The binder covered a helical surface on a histidine kinase from Hahellaceae, where a greasy patch lay among polar and charged side chains. Binding effects throughout were predictions, made by evaluating modelled interfaces, and neither structures nor outcomes were measured.

Target: MSSDDSLDKSLVDQCRSDANQLHELRNIVNAISMNTEVAKLKIENSQSSQEVFENLNRILNECKKFSSIVSLLRQQVDISDKTNQNSR

Starting binder: SLKEEFFKLAKKAKKNAESSDQEAFVELIEALFNSGKYGELLETINDTIEKFEKSPSSPALEEYLKNIKEIKKVAKKYIISEGLGHVIKNN

Co-folded model of the target and the binder:
């Protein structure tokens, strides 16, 4: 009874972690899109290149966060594959 | 002034932002306002409010949304004061 309840909680926690990571990826893409629009508006308004570079740097930082989350998700898949092989 | 009020509210909303997309959204509506793109401004605000209201609620998200709704009210007042009330028909 107790160990079955623990396994159920672990599966629910894994699903919640995956959902949170996918939500984060969507937020990152949204931030990239909006920073791109801001940069275009700054260029259209003849604002300084330094002000535009701020948005470009934020985009690069978001790309790094995206890559990190994808790497973490890939690692989680690799662990799951090993677990399935062992339980066969 | 309504312009000053708009940017004061935007600063408050950026302080309350919990994520980089929430911060970027506020910067986008500031840029649209500065560019005089009031139709796009209101449309973008409405789309974002709708999106966040579908998300799981939290006290921080509720406060952020309250700030964004205040910004919308001030933006509408400003648009009317500039004689551009026709813009609001679509939003």
């Amino acid at each position: 009874m107790s160990s079955d309840d623990s396994l159920d909680k672990s599966l629910v926690d894994q699903c919640r972690s995956d959902a949170n990571q996918l939500h984060e990826l969507r937020n990152i893409v949204n931030a990239i899109s909006m920073n791109t629009e801001v940069a275009k508006l700054k260029i259209e308004n003849s604002q300084s290149s330094q002000e535009v570079f701020e948005n470009l740097n934020r985009i690069l930082n978001e790309c790094k966060k995206f890559s990190s989350i994808v790497s973490l998700l890939r690692q989680q898949v690799d662990i799951s594959d090993k677990t399935n092989q062992n339980s066969r | 002034s309504l312009k000053e009020e708009f940017f004061k509210l935007a600063k408050k909303a950026k302080k309350n932002a919990e994520s980089s997309d929430q911060e970027a959204f506020v910067e986008l509506i500031e840029a649209l306002f500065n560019s005089g793109k009031y139709g796009e401004l209101l449309e973008t605000i409405n789309d974002t409010i709708e999106k966040f209201e579908k998300s799981p609620s939290s006290p921080a998200l509720e406060e952020y949304l309250k700030n964004i709704k205040e910004i919308k009210k001030v933006a509408k007042k400003y648009i009317i004061s500039e004689g551009l009330g026709h813009v609001i028909k679509n939003n």

At the outset, the binder's second helix laid Ala24, Phe25, Leu28, Ala31 and Leu32 along the target's Met34, Val38 and Leu41, with polar contacts on either side.

## Round 1: E27R and A31G

With E27R and A31G, the modelled interface deteriorated sharply, and no reliable pose emerged. The binder's Glu27 had formed a salt bridge with target Arg58, and its Ala31 had rested on target Val38 and Leu41. Arginine may have repelled Arg58, while glycine removed a packing methyl group and could have loosened the helix.

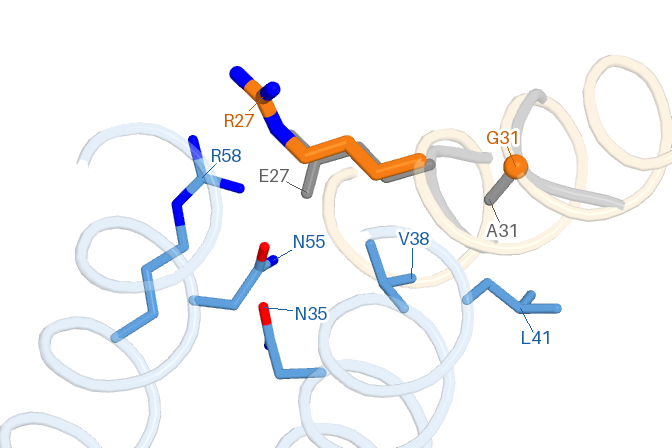
E27R and A31G overlaid on the earlier pose near target Val38, Leu41 and Arg58, with old side chains gray, new ones orange and target residues blue. In every panel, a dashed line is a polar contact in that particular model; the description keeps to bonds found in a majority of the models.

## Round 2: E27K and L32K

Swapping in E27K and L32K caused a large deterioration, leaving the modelled binder without a dependable placement. A positive charge again replaced the partner of target Arg58, and another replaced the leucine lying against target Leu41. Either could have been responsible.

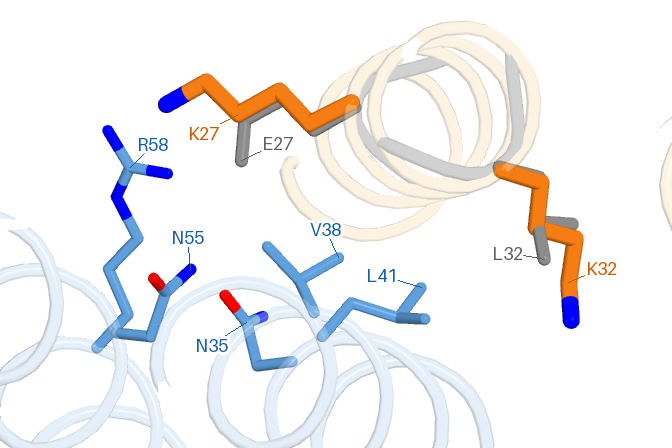
E27K and L32K overlaid on the earlier pose near target Leu41 and Arg58.

## Round 3: L28Q and K37R

L28Q with K37R made the modelled interface much worse and the pose uncertain. Binder Leu28 had covered target Met34 and Val38, while binder Lys37 had touched target Leu41 and paired with Glu44. Since arginine kept the charge, the polar glutamine on a greasy patch seemed the likelier culprit.

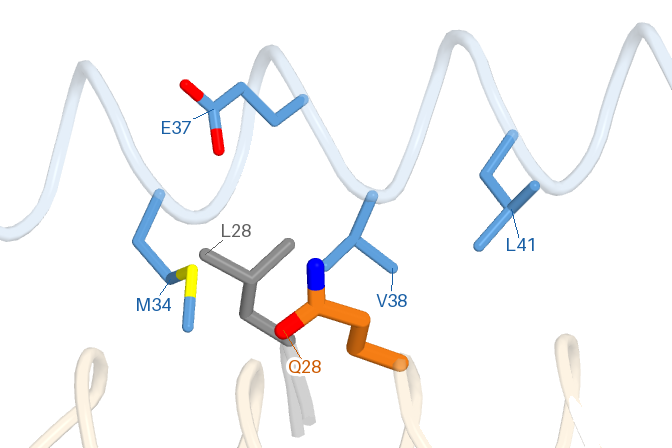
L28Q beside target Met34, Glu37, Val38 and Leu41.

## Round 4: D21E and E27L

After D21E and E27L, the modelled interface improved. Binder Asp21 had touched the target's Asn27 and Ala31; the longer glutamate lay against Asn27 and Asn30, hydrogen-bonding to the latter. Binder Leu27 packed against target Arg58, whose salt bridge passed to binder Glu23, and binder Leu28 gained contact with target Glu37. Neither swap could take sole credit, and both entered the running best.

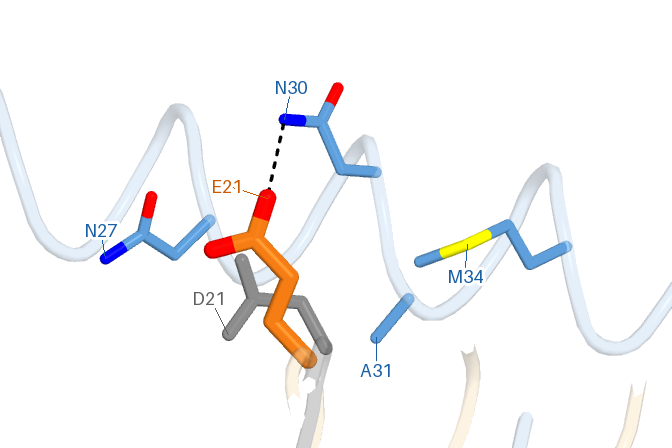
D21E beside target Asn27, Asn30, Ala31 and Met34.

## Round 5: L27N and K51Y

The modelled interface deteriorated badly under L27N and K51Y, with no trustworthy pose. Asparagine offered less nonpolar surface than leucine for the stem of target Arg58. Binder Lys51 had only grazed target Asn27 and Asn30, so the tyrosine's part was unclear.

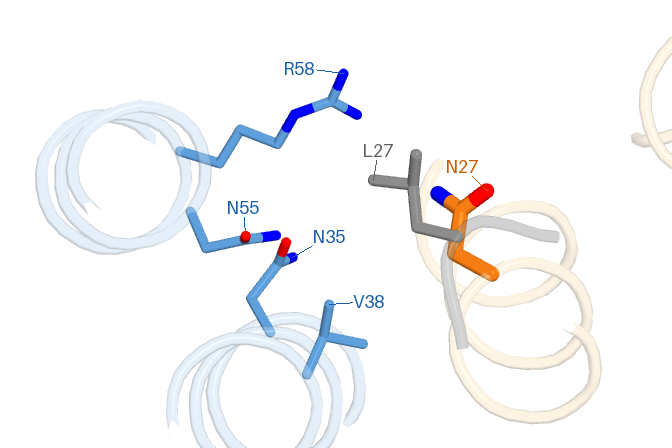
L27N near target Asn35, Val38, Asn55 and Arg58.

## Round 6: S35Q

S35Q alone made the modelled interface deteriorate. The binder's serine had by now only brushed target Leu41 and Asn45; glutamine packed against both and hydrogen-bonded to the Leu41 backbone. However, binder Leu28 lost target Met34, suggesting that a gain at the edge had disturbed the center.

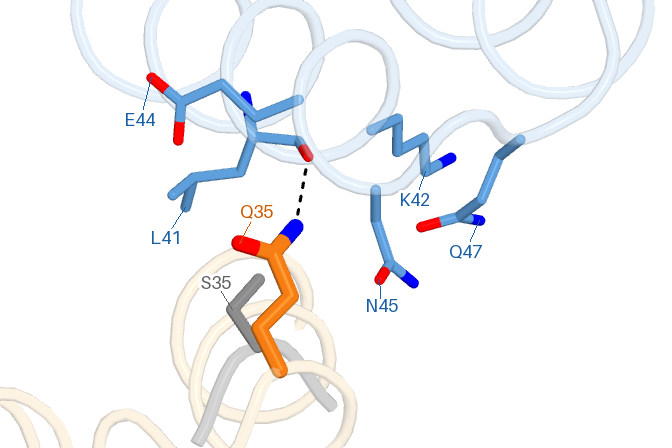
S35Q beside target Leu41, Glu44 and Asn45.

## Round 7: E21D and F25H

Together, E21D and F25H brought a steep deterioration in the modelled interface, and no pose could be trusted. Shortening binder Glu21 probably cost its hydrogen bond to target Asn30, although the starting design had docked with aspartate there. Histidine also gave target Met34 a more polar neighbor than phenylalanine.

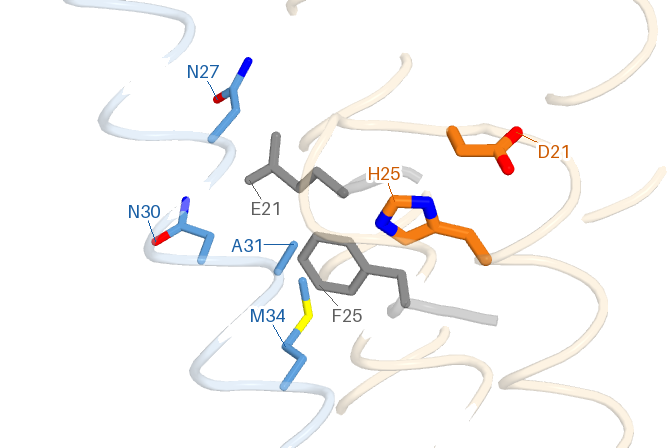
E21D and F25H overlaid on the earlier pose near target Asn27, Asn30 and Met34.

## Round 8: E23K and A31L

E23K and A31L left the modelled interface far poorer, without a credible pose. Lysine reversed the charge that had paired with target Arg58, and leucine may have been too large for the alanine's place against target Val38 and Leu41.

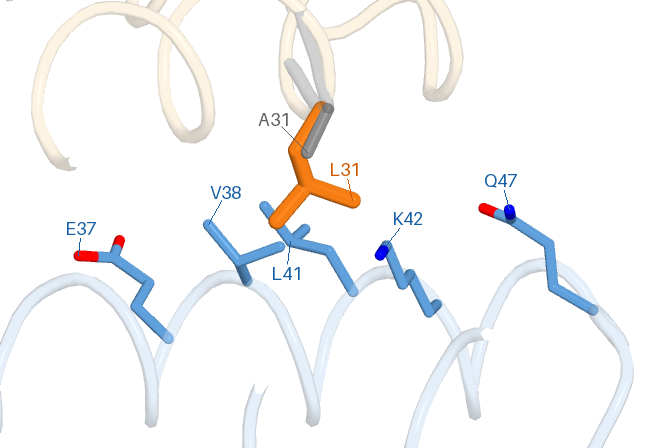
A31L overlaid on the earlier pose near target Val38 and Leu41.

## Round 9: A24G

A24G improved the modelled interface and joined the running best. The binder's alanine had packed against the target's Ala31 and Met34, whereas glycine scarcely reached Met34, and binder Leu28 lost that methionine too. These thinner contacts did not explain the gain.

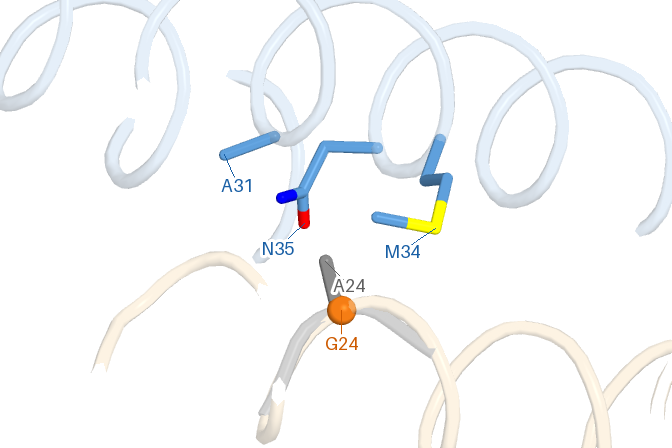
A24G beside target Ala31, Met34 and Asn35.

## Round 10: A31M

With A31M, the modelled interface deteriorated greatly. Methionine kept the alanine's contacts with target Val38 and Leu41 and reached on to Lys42 and Gln47, while binder Ser35 hydrogen-bonded to target Asn45. More contact was therefore no guarantee of a better fit; the long side chain may have strained a spot suited to a small one.

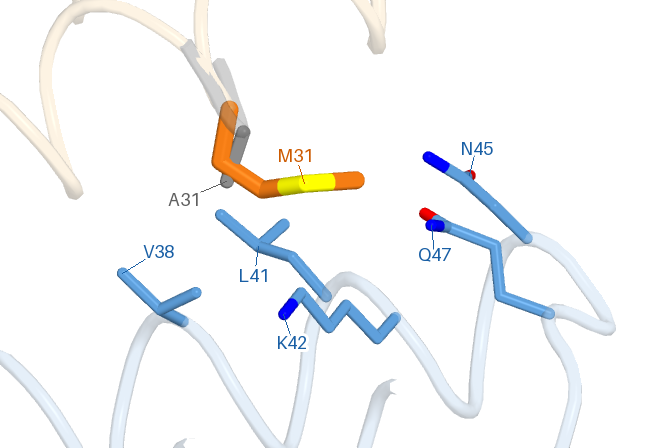
A31M among target Val38, Leu41, Lys42 and Gln47.

## Round 11: A31W and N34L

Combining A31W and N34L produced a severe deterioration, with no convincing modelled pose. Binder Asn34 had made only glancing contact with target Asn45. Crowding of target Val38 and Leu41 by tryptophan was the more plausible cause, in keeping with the methionine result.

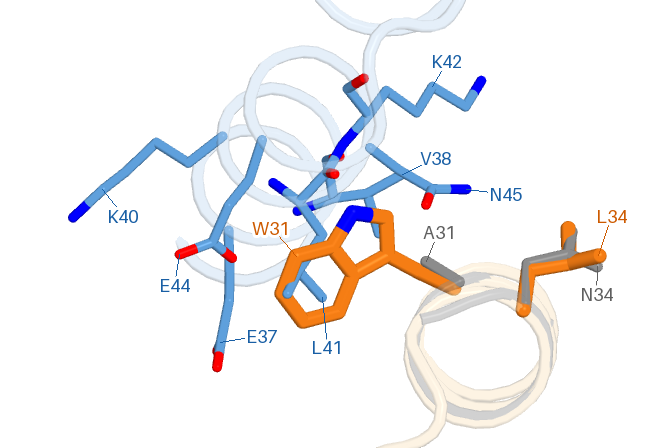
A31W and N34L overlaid on the earlier pose near target Val38, Leu41 and Asn45.

## Round 12: G24A and E40R

The modelled interface improved with G24A and E40R, and both were kept. Binder Ala24 again packed against the target's Ala31 and Met34, and binder Leu28 regained Met34. On the binder's third helix, Glu40 had lacked a steady partner; arginine formed a salt bridge with target Glu37, although binder Lys37 lost its bridge to Glu44. This design differed from the lower-ranked round 4 design only by E40R, which pointed to the new charge pair as beneficial.

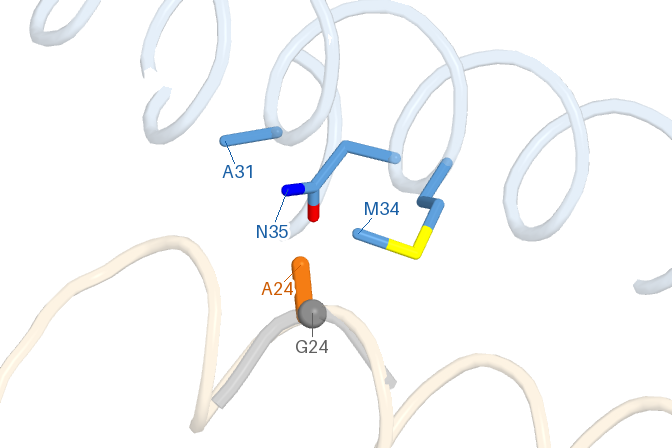
G24A beside target Ala31, Met34 and Asn35.

## Round 13: E21W and A24V

E21W plus A24V set the modelled interface far back. Tryptophan touched the target's Asn27, Asn30 and Ala31, hydrogen-bonding to Asn27 in place of Asn30. Valine kept target Met34 but exchanged Ala31 for Asn35. The added bulk may have fitted poorly where the helices ran close.

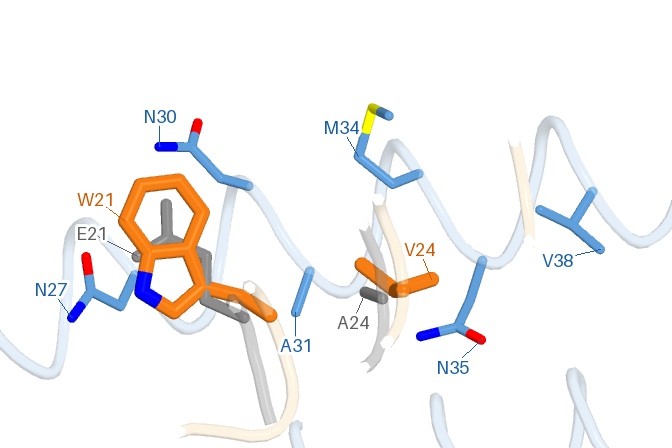
E21W and A24V near target Asn27, Asn30, Ala31, Met34 and Asn35.

## Round 14: L28N and K37Y

A major deterioration of the modelled interface followed L28N and K37Y. Binder Leu28 had spanned target Met34, Glu37 and Val38, but asparagine reached only Val38. Tyrosine kept the lysine's contact with target Leu41 and added packing and a hydrogen bond with Glu44, so the lost central packing looked the likelier cause.

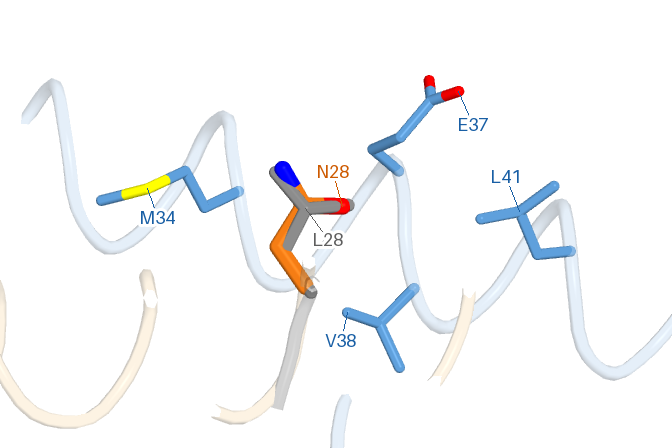
L28N beside target Met34, Glu37, Val38 and Leu41.

## Round 15: S20K and E23W

On introducing S20K and E23W, the modelled interface deteriorated heavily and no longer had a well-defined pose. Binder Ser20 had hydrogen-bonded to target Glu62 and Lys65, and binder Glu23 had paired with Arg58. Lysine may have repelled Lys65, and tryptophan could not supply a salt bridge.

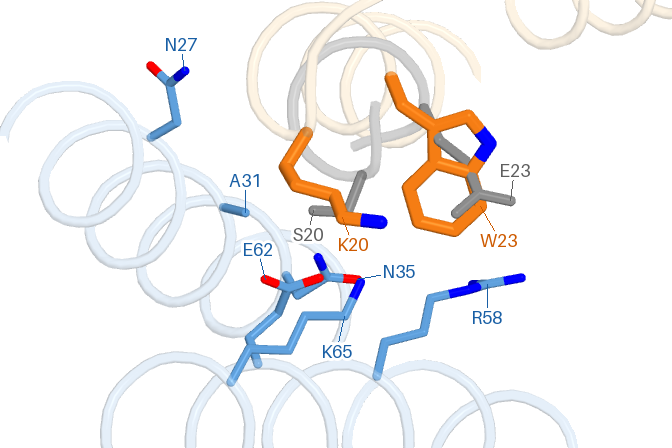
S20K and E23W near target Arg58, Glu62 and Lys65.

## Round 16: L28W

L28W by itself caused the modelled interface to deteriorate strongly. Tryptophan touched target Met34, Glu37 and Val38, as leucine had, but binder Arg40 lost its salt bridge to Glu37. The large ring perhaps displaced that pair.

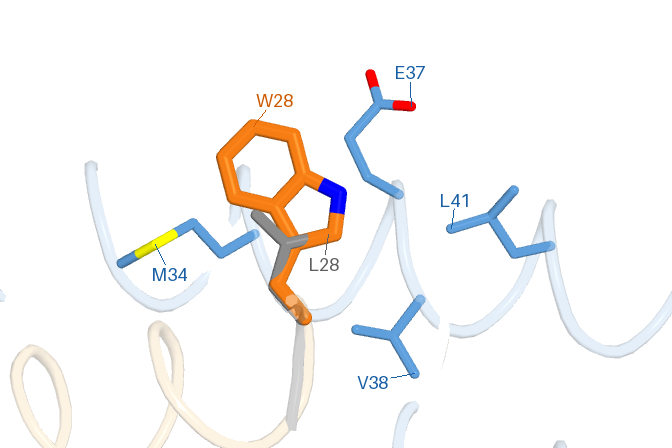
L28W against target Met34, Glu37, Val38 and Leu41.

## What this target wanted

The best design came from round 12 and carried D21E, E27L and E40R. Its predicted interface was confident and far better than the starting one.

Final binder: SLKEEFFKLAKKAKKNAESSEQEAFVLLIEALFNSGKYGRLLETINDTIEKFEKSPSSPALEEYLKNIKEIKKVAKKYIISEGLGHVIKNN

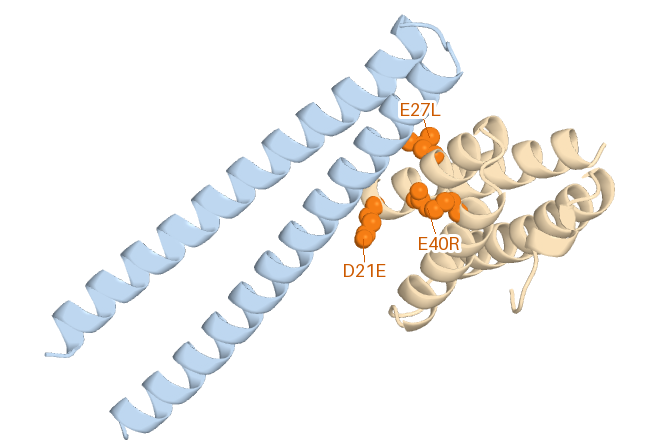
The final complex, with the target pale blue, the binder pale orange and side chains changed from the start as orange spheres.

The predictions favored a closely fitted nonpolar center over target Met34, Val38 and Leu41: leucine at binder position 28, alanine at 31 and alanine or glycine at 24, supported by Phe25 and Leu32. Around it, the best model placed binder Ser20 with target Glu62 and Lys65, binder Glu21 with target Asn30, binder Glu23 and Leu27 with target Arg58, and binder Arg40 with target Glu37.

The predictions most clearly disfavored extra bulk at binder positions 28 and 31 and, less strongly, glutamine at 35. Polar residues in the center and positive charges facing target Arg58 also fared poorly, though only in paired swaps. Overall, the models favored matching size and charge over simply adding contacts.